The target is 6-carboxy-5,6,7,8-tetrahydropterin synthase from Novosphingobium, or possibly one domain of it. The site lies mainly on its strands, with adjoining loops and helical residues.

Target sequence: MTKALTGASAILQVAHTGPDGRLHGHTYEVTGWWEGEPCAVEMQARLQSWLEKFDHQSLPPRMSRAEDIGRQCMMALGCTAVDVNRPLERLYARIEP

The starting design, an 83-residue minibinder: SKLSPEEKEARRLIRKVRKVYLRARKRVLKLLRSKDPKVRERAKKLLAKFPGRSGFDFEYDGKNLYLKTAGIRINVNNPDKIQ

The two are predicted to dock like this:
Amino acid sequence: MTKALTGASAILQVAHTGPDGRLHGHTYEVTGWWEGEPCAVEMQARLQSWLEKFDHQSLPPRMSRAEDIGRQCMMALGCTAVDVNRPLERLYARIEP
Amino acid sequence: SKLSPEEKEARRLIRKVRKVYLRARKRVLKLLRSKDPKVRERAKKLLAKFPGRSGFDFEYDGKNLYLKTAGIRINVNNPDKIQ
Repeated sequence: MTKALTGASAILQVAHTGPDGRLHGHTYEVTGWWEGEPCAVEMQARLQSWLEKFDHQSLPPRMSRAEDIGRQCMMALGCTAVDVNRPLERLYARIEP
Repeated sequence: SKLSPEEKEARRLIRKVRKVYLRARKRVLKLLRSKDPKVRERAKKLLAKFPGRSGFDFEYDGKNLYLKTAGIRINVNNPDKIQ
């Protein structure tokens, strides 16, 4: 039996205050993966809508790391897996059950 | 819709850095169309630092705002200088 995962990505541009007291900004590529073959365009719209709540802002403590962002995304959107990446820095985070 | 002062500052800083980033990227793309092959080769190397319309980082220390991309650091108020 073949399993299919439907993927959709969106950009998240955010900031956080580091331990040095400085504000650091990052651009993340967030990808959600879903079982059940939902419409990819609809899932992208839902991902974009959810990320918009945090975009261009300082992240709350529960989203301070890429892995935290991924866990929150998975919980909010019912993803089977989430990637939260900074490709230009070659830094990748993947959240799986 | 109601943003804290920190959230409002983050929005302003991100937009400011994005503007500098996109302007720099546009300049590099223009150089790719140069008739001089040396200029085109240099532009190809520079494009690796500005590959898309996003993908930049930044740092703000309360006084200076830096655009950070692909290992280089640009003071937003002096974008012709690399740090």

All structures here are predicted, and all differences in binding come from computational scoring of those structures, not from measurement. Each mutant is made from the template, the best design up to that point.

## Mutant 1: S54D

Binder Ser54, in a loop, grazes target Ile11, Gln13 and Thr27. With S54D, predicted binding is essentially unchanged, and the template stays. Aspartate rests against Ile11 and Gln13, but binder Phe56 loses a backbone hydrogen bond with Thr27, which may cancel any gain.

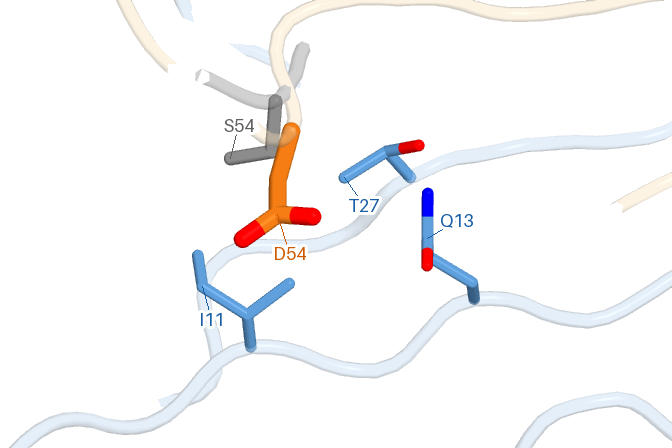
S54D beside target Ile11, Gln13 and Thr27, with the old side chain gray, the new one orange and target residues blue. Each close-up shows one of several predicted models, with close polar atoms joined by dashes; the text follows the consensus of the predictions, so the two can differ.

## Mutant 2: E7P, R18Y, S54K

In the binder's first helix, Glu7 lightly touches target His56, Gln57 and Ser58, and Arg18 brushes target Gln13; binder Ser54 is similarly peripheral. The mutant ranks about level and is not kept. Pro7 and Tyr18 make no lasting contact. Lys54 meets target Ile11, Gln13 and Thr27, perhaps offsetting packing lost by binder Ile14 and Phe58.

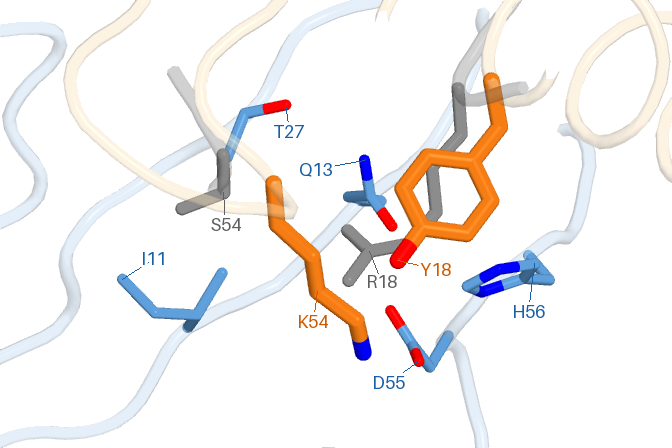
S54K and R18Y with target Ile11, Gln13, Thr27 and His56.

## Mutant 3: D57Q

Asp57, on the binder's first strand, lies against target Gly25 and His26, hydrogen-bonds to His26 and the Thr27 backbone, and forms a salt bridge with Arg86, close to Glu89. D57Q reduces predicted binding and is dropped. The mutant cannot be placed reliably, but a neutral amide would forfeit the salt bridge.

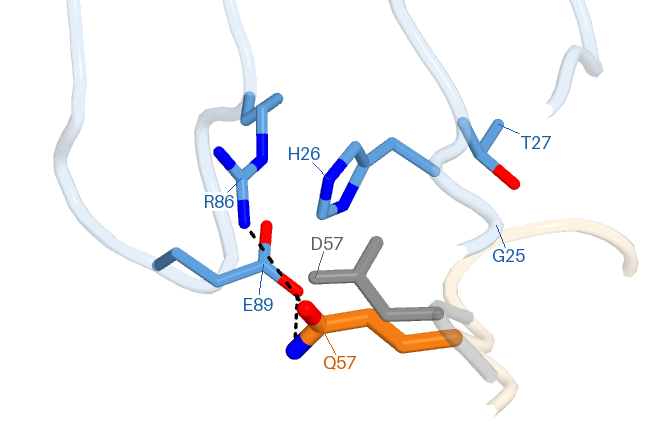
D57Q with target His26, Thr27 and Arg86.

## Mutant 4: E6I

Glu6, in the binder's first helix, hydrogen-bonds to target Thr17 and Ser58. E6I ranks better and becomes the template. Isoleucine has no persistent partner, and binder Phe58 loses contact with target His24, so the contacts do not explain the gain.

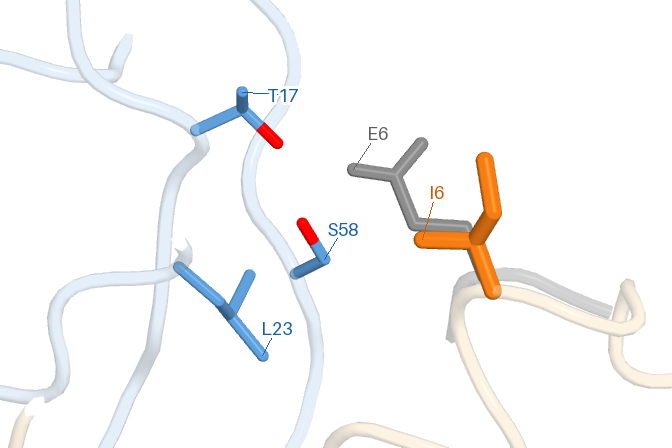
E6I near target Thr17, Leu23 and Ser58.

## Mutant 5: R11Q

Binder Arg11, on the same helix, leans on target His56. Predicted affinity falls sharply with R11Q, which is rejected. Glutamine still reaches His56, suggesting that arginine's length or charge matters, possibly through attraction to nearby target Asp55.

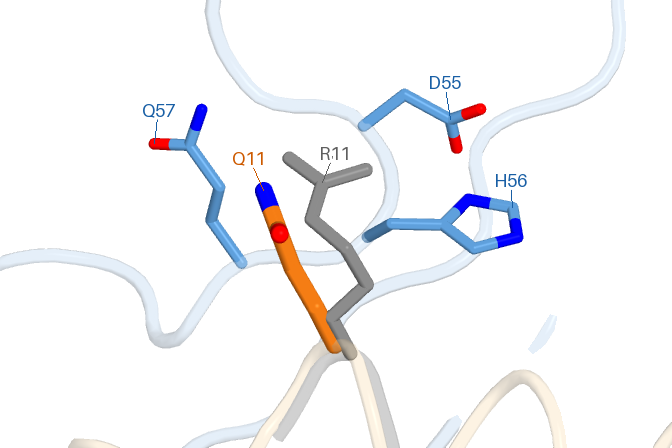
R11Q beside target Asp55, His56 and Gln57.

## Mutant 6: E59K

Glu59, on the binder's first strand, contacts target His24 and forms a salt bridge with Arg22, although target Asp20 is close. E59K is far inferior by the score and is discarded. No dependable arrangement emerges; lysine probably turns attraction to Arg22 into repulsion.

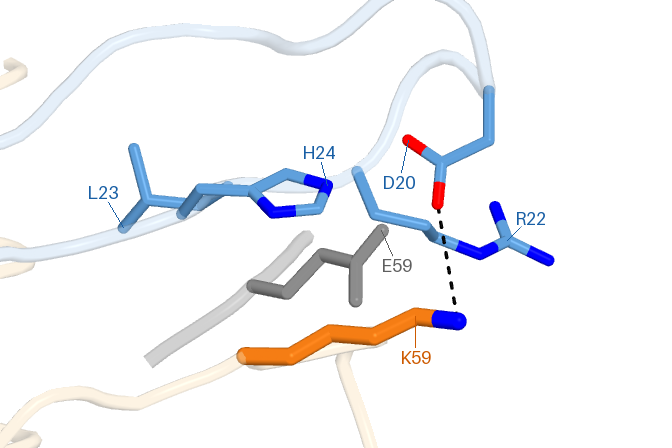
E59K with target Asp20, Arg22 and His24.

## Mutant 7: D57Y

Tyrosine replaces the binder aspartate that links target His26, Thr27 and Arg86. The change is predicted to destabilize the complex greatly, and Asp57 stays. The new geometry is uncertain, but a bulky, uncharged ring seems ill suited to this polar network.

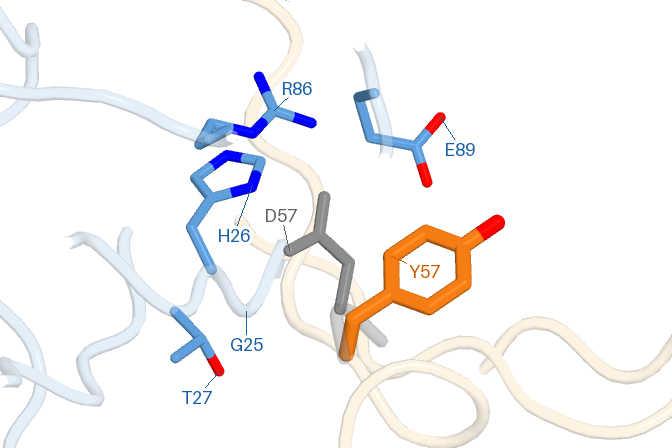
D57Y laid onto the template's pose, near target His26, Thr27 and Arg86.

## Mutant 8: D57L

Binder Asp57, the partner of target Arg86, now becomes leucine. This mutant ranks far worse and is set aside. Its placement is also unresolved. Leucine branches like aspartate but its side chain cannot hydrogen-bond, and the missing carboxylate is the likely problem common to all three replacements.

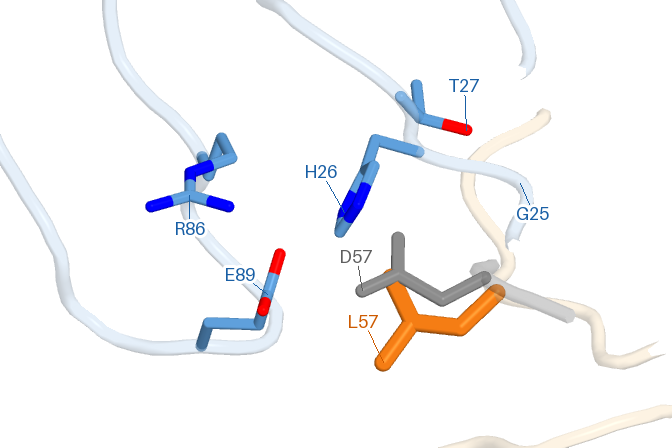
D57L with target Gly25, His26 and Arg86.

## Mutant 9: I6E, E7N, A10V

In the template's first helix, Ile6 and Glu7 lack stable partners, while Ala10 touches target Gln57 and Ser58. Predicted binding is improved, and the mutant becomes the template, undoing E6I.

Glu6 again hydrogen-bonds to Ser58, Asn7 contacts Gln57 and bonds to the Ser58 backbone, and Val10 additionally reaches target Ala15. Binder Lys2 picks up target Glu52 and Gln57, while some contacts elsewhere are lost. The helix may sit more snugly, though this comparison cannot apportion the credit.

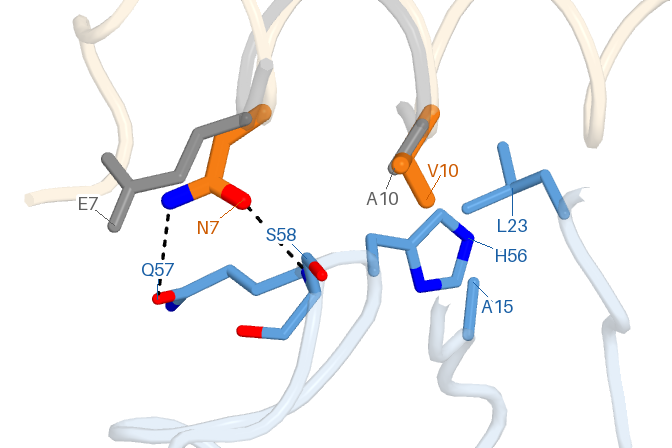
A10V and E7N with target Ala15, Gln57 and Ser58.

## Mutant 10: E6D, F56N, Y60N

Binder Glu6 hydrogen-bonds to target Ser58, while the backbones of binder Phe56 and Tyr60 bond to target Thr27 and Leu23, respectively. Predicted affinity falls steeply, so the template stands. The modelled complex is too uncertain to read. Losing two aromatic residues may unsettle the binder's first strand, but the shorter Asp6 could also contribute.

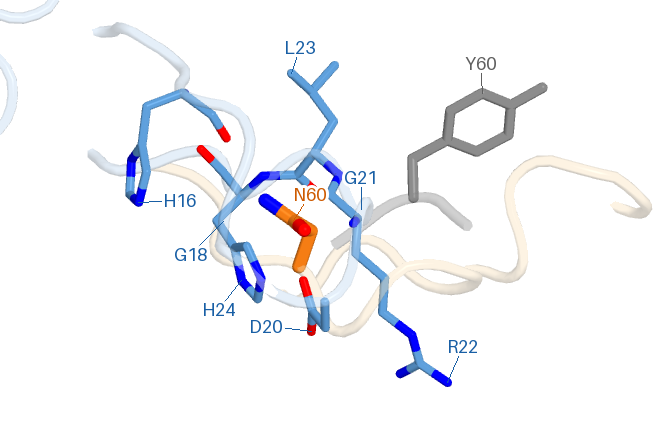
Y60N laid onto the template's pose, near target Arg22, Leu23 and His24.

## Mutant 11: S1T, I14M, F58I

Binder Ser1 has no regular partner, Ile14 contacts target Gln13 and His56, and binder Phe58 covers target Leu23 and Gly25. The combination ranks far worse and is abandoned. Thr1 skims the target, and Met14 adds target Val14. Ile58 keeps its backbone bond to Gly25 but loses Leu23, and binder Lys2 disengages. Removal of the aromatic ring is a plausible cause, though it is not tested alone.

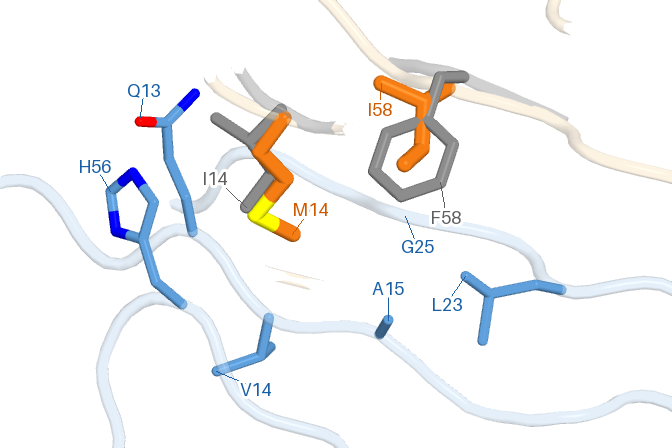
I14M and F58I with target Gln13, Val14, Leu23 and Gly25.

## Mutant 12: L46I

Leu46, in the binder's second helix, makes no sustained target contact. L46I is about equal by the score and is not adopted. Isoleucine likewise stays off the interface, which probably explains the tolerance.

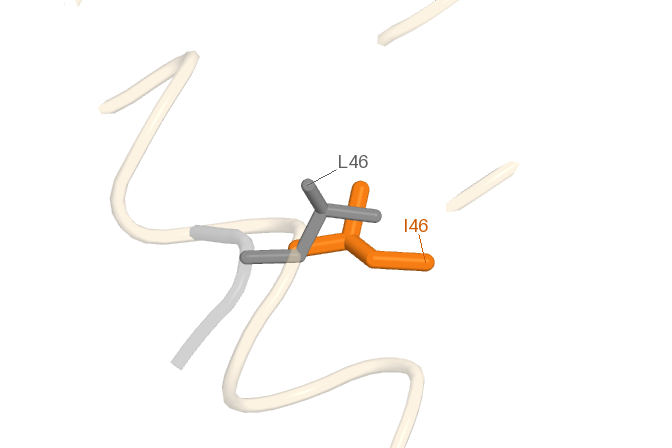
L46I, with no target residue close enough to draw.

## Mutant 13: A70G

Ala70, in a binder loop, touches target Leu88 and hydrogen-bonds through its backbone to target Glu89. A70G leaves predicted binding about unchanged, and alanine is retained. Glycine only brushes both residues, suggesting that these contacts contribute little.

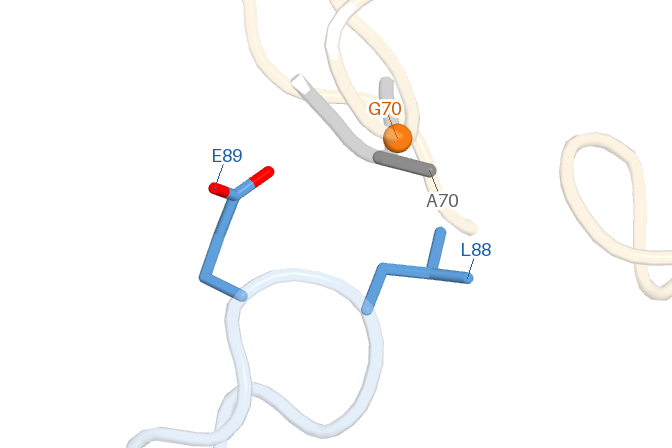
A70G beside target Leu88 and Glu89.

## Mutant 14: V10A

Binder Val10 sits against target Ala15, Gln57 and Ser58. Returning it to alanine reduces predicted binding, so valine remains. Alanine keeps Gln57 and Ser58 but no longer reaches Ala15. This single reversal supports a role for valine's extra nonpolar bulk in mutant 9.

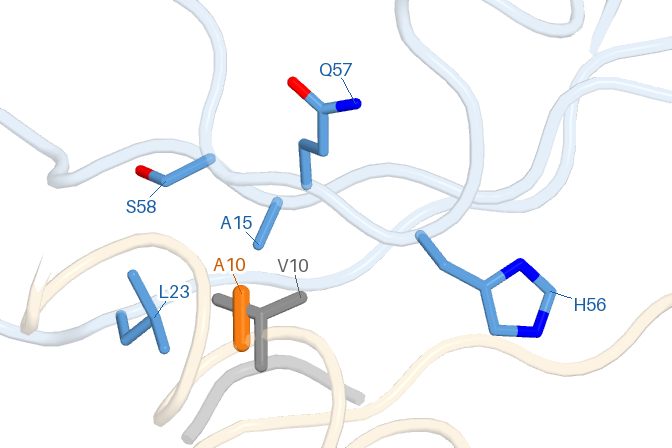
V10A with target Ala15, Gln57 and Ser58.

## Mutant 15: V10R, S54K, E59T

The changes affect binder Val10, next to target Ala15; Ser54, whose backbone bonds to target Thr27; and Glu59, paired with target Arg22. The mutant is far inferior by the score and is not kept.

Arg10 hydrogen-bonds to target Thr17 and Ser58, and Thr59 to target His24, but the Arg22 salt bridge and the bond from position 54 disappear. Losing the acid at 59 is a likely factor, consistent with E59K, although the three effects are inseparable.

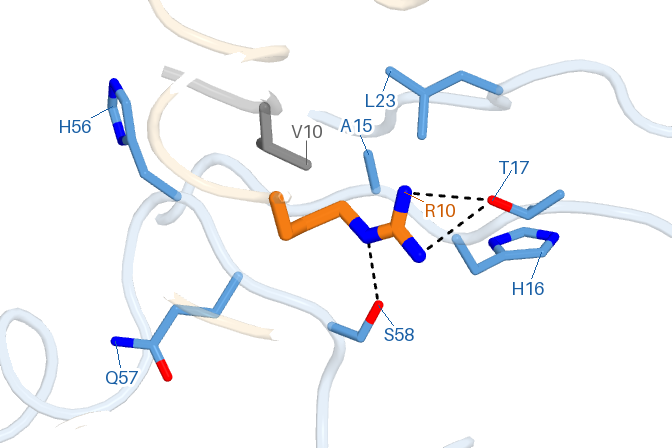
V10R with target Ala15, Thr17, Leu23 and Ser58.

## Mutant 16: K49L

Lys49, in the binder's second helix, makes only glancing contact with target Leu88. K49L is predicted to stabilize the complex and enters the template. Leucine itself has no consistent target partner. The backbone of binder Gly71 gains a hydrogen bond to target Glu89, while binder Ser54 loses its bond to target Thr27. The benefit may be indirect; the contacts leave it unclear.

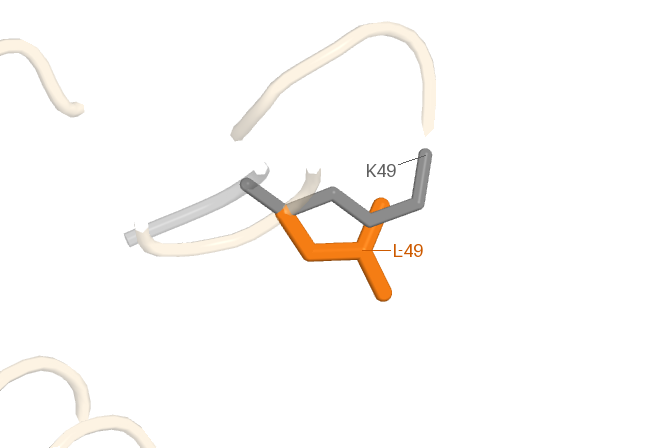
K49L, with no target residue within drawing range.

## Mutant 17: D61N

Asp61, in a binder loop, rests against target Arg22. D61N ranks about the same and is not carried forward. Asparagine preserves the contact, so charge appears less important here than at binder position 59.

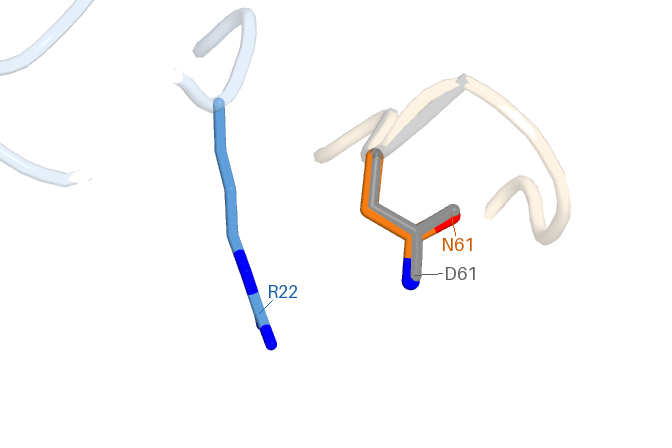
D61N beside target Arg22.

## Final design and target preferences

The best design is mutant 16, which carries E7N, A10V and K49L. It ranks far better than the start, and its interface is predicted with confidence.

Final sequence: SKLSPENKEVRRLIRKVRKVYLRARKRVLKLLRSKDPKVRERAKKLLALFPGRSGFDFEYDGKNLYLKTAGIRINVNNPDKIQ

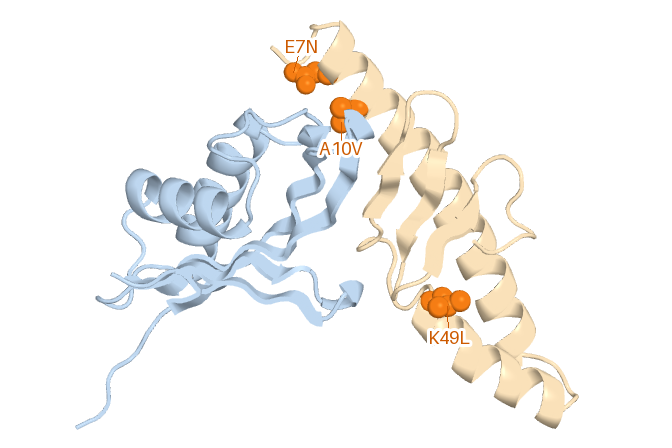
The final complex, with the target pale blue, the binder pale orange and side chains that differ from the start as orange spheres.

The predictions favor a binder strand whose backbone pairs with target Leu23 and Gly25 and which presents two acids: Asp57 for target His26, Thr27 and Arg86, and Glu59 for target Arg22. Aromatic residues at binder positions 56, 58 and 60 seem worth keeping, although that evidence comes only from combined changes.

On the binder's first helix, they favor arginine at 11 against target His56 and a compact hydrophobic valine at 10 reaching target Ala15. Asn7 offers a hydrogen bond to target Ser58 but is untested alone. At the periphery, leucine is preferred to lysine at binder position 49, while positions 46, 54, 61 and 70 tolerate the single changes tried. The changes to avoid, by these predictions, are removing the carboxylate at 57, reversing the charge at 59, replacing Arg11 with a neutral amide and shrinking Val10.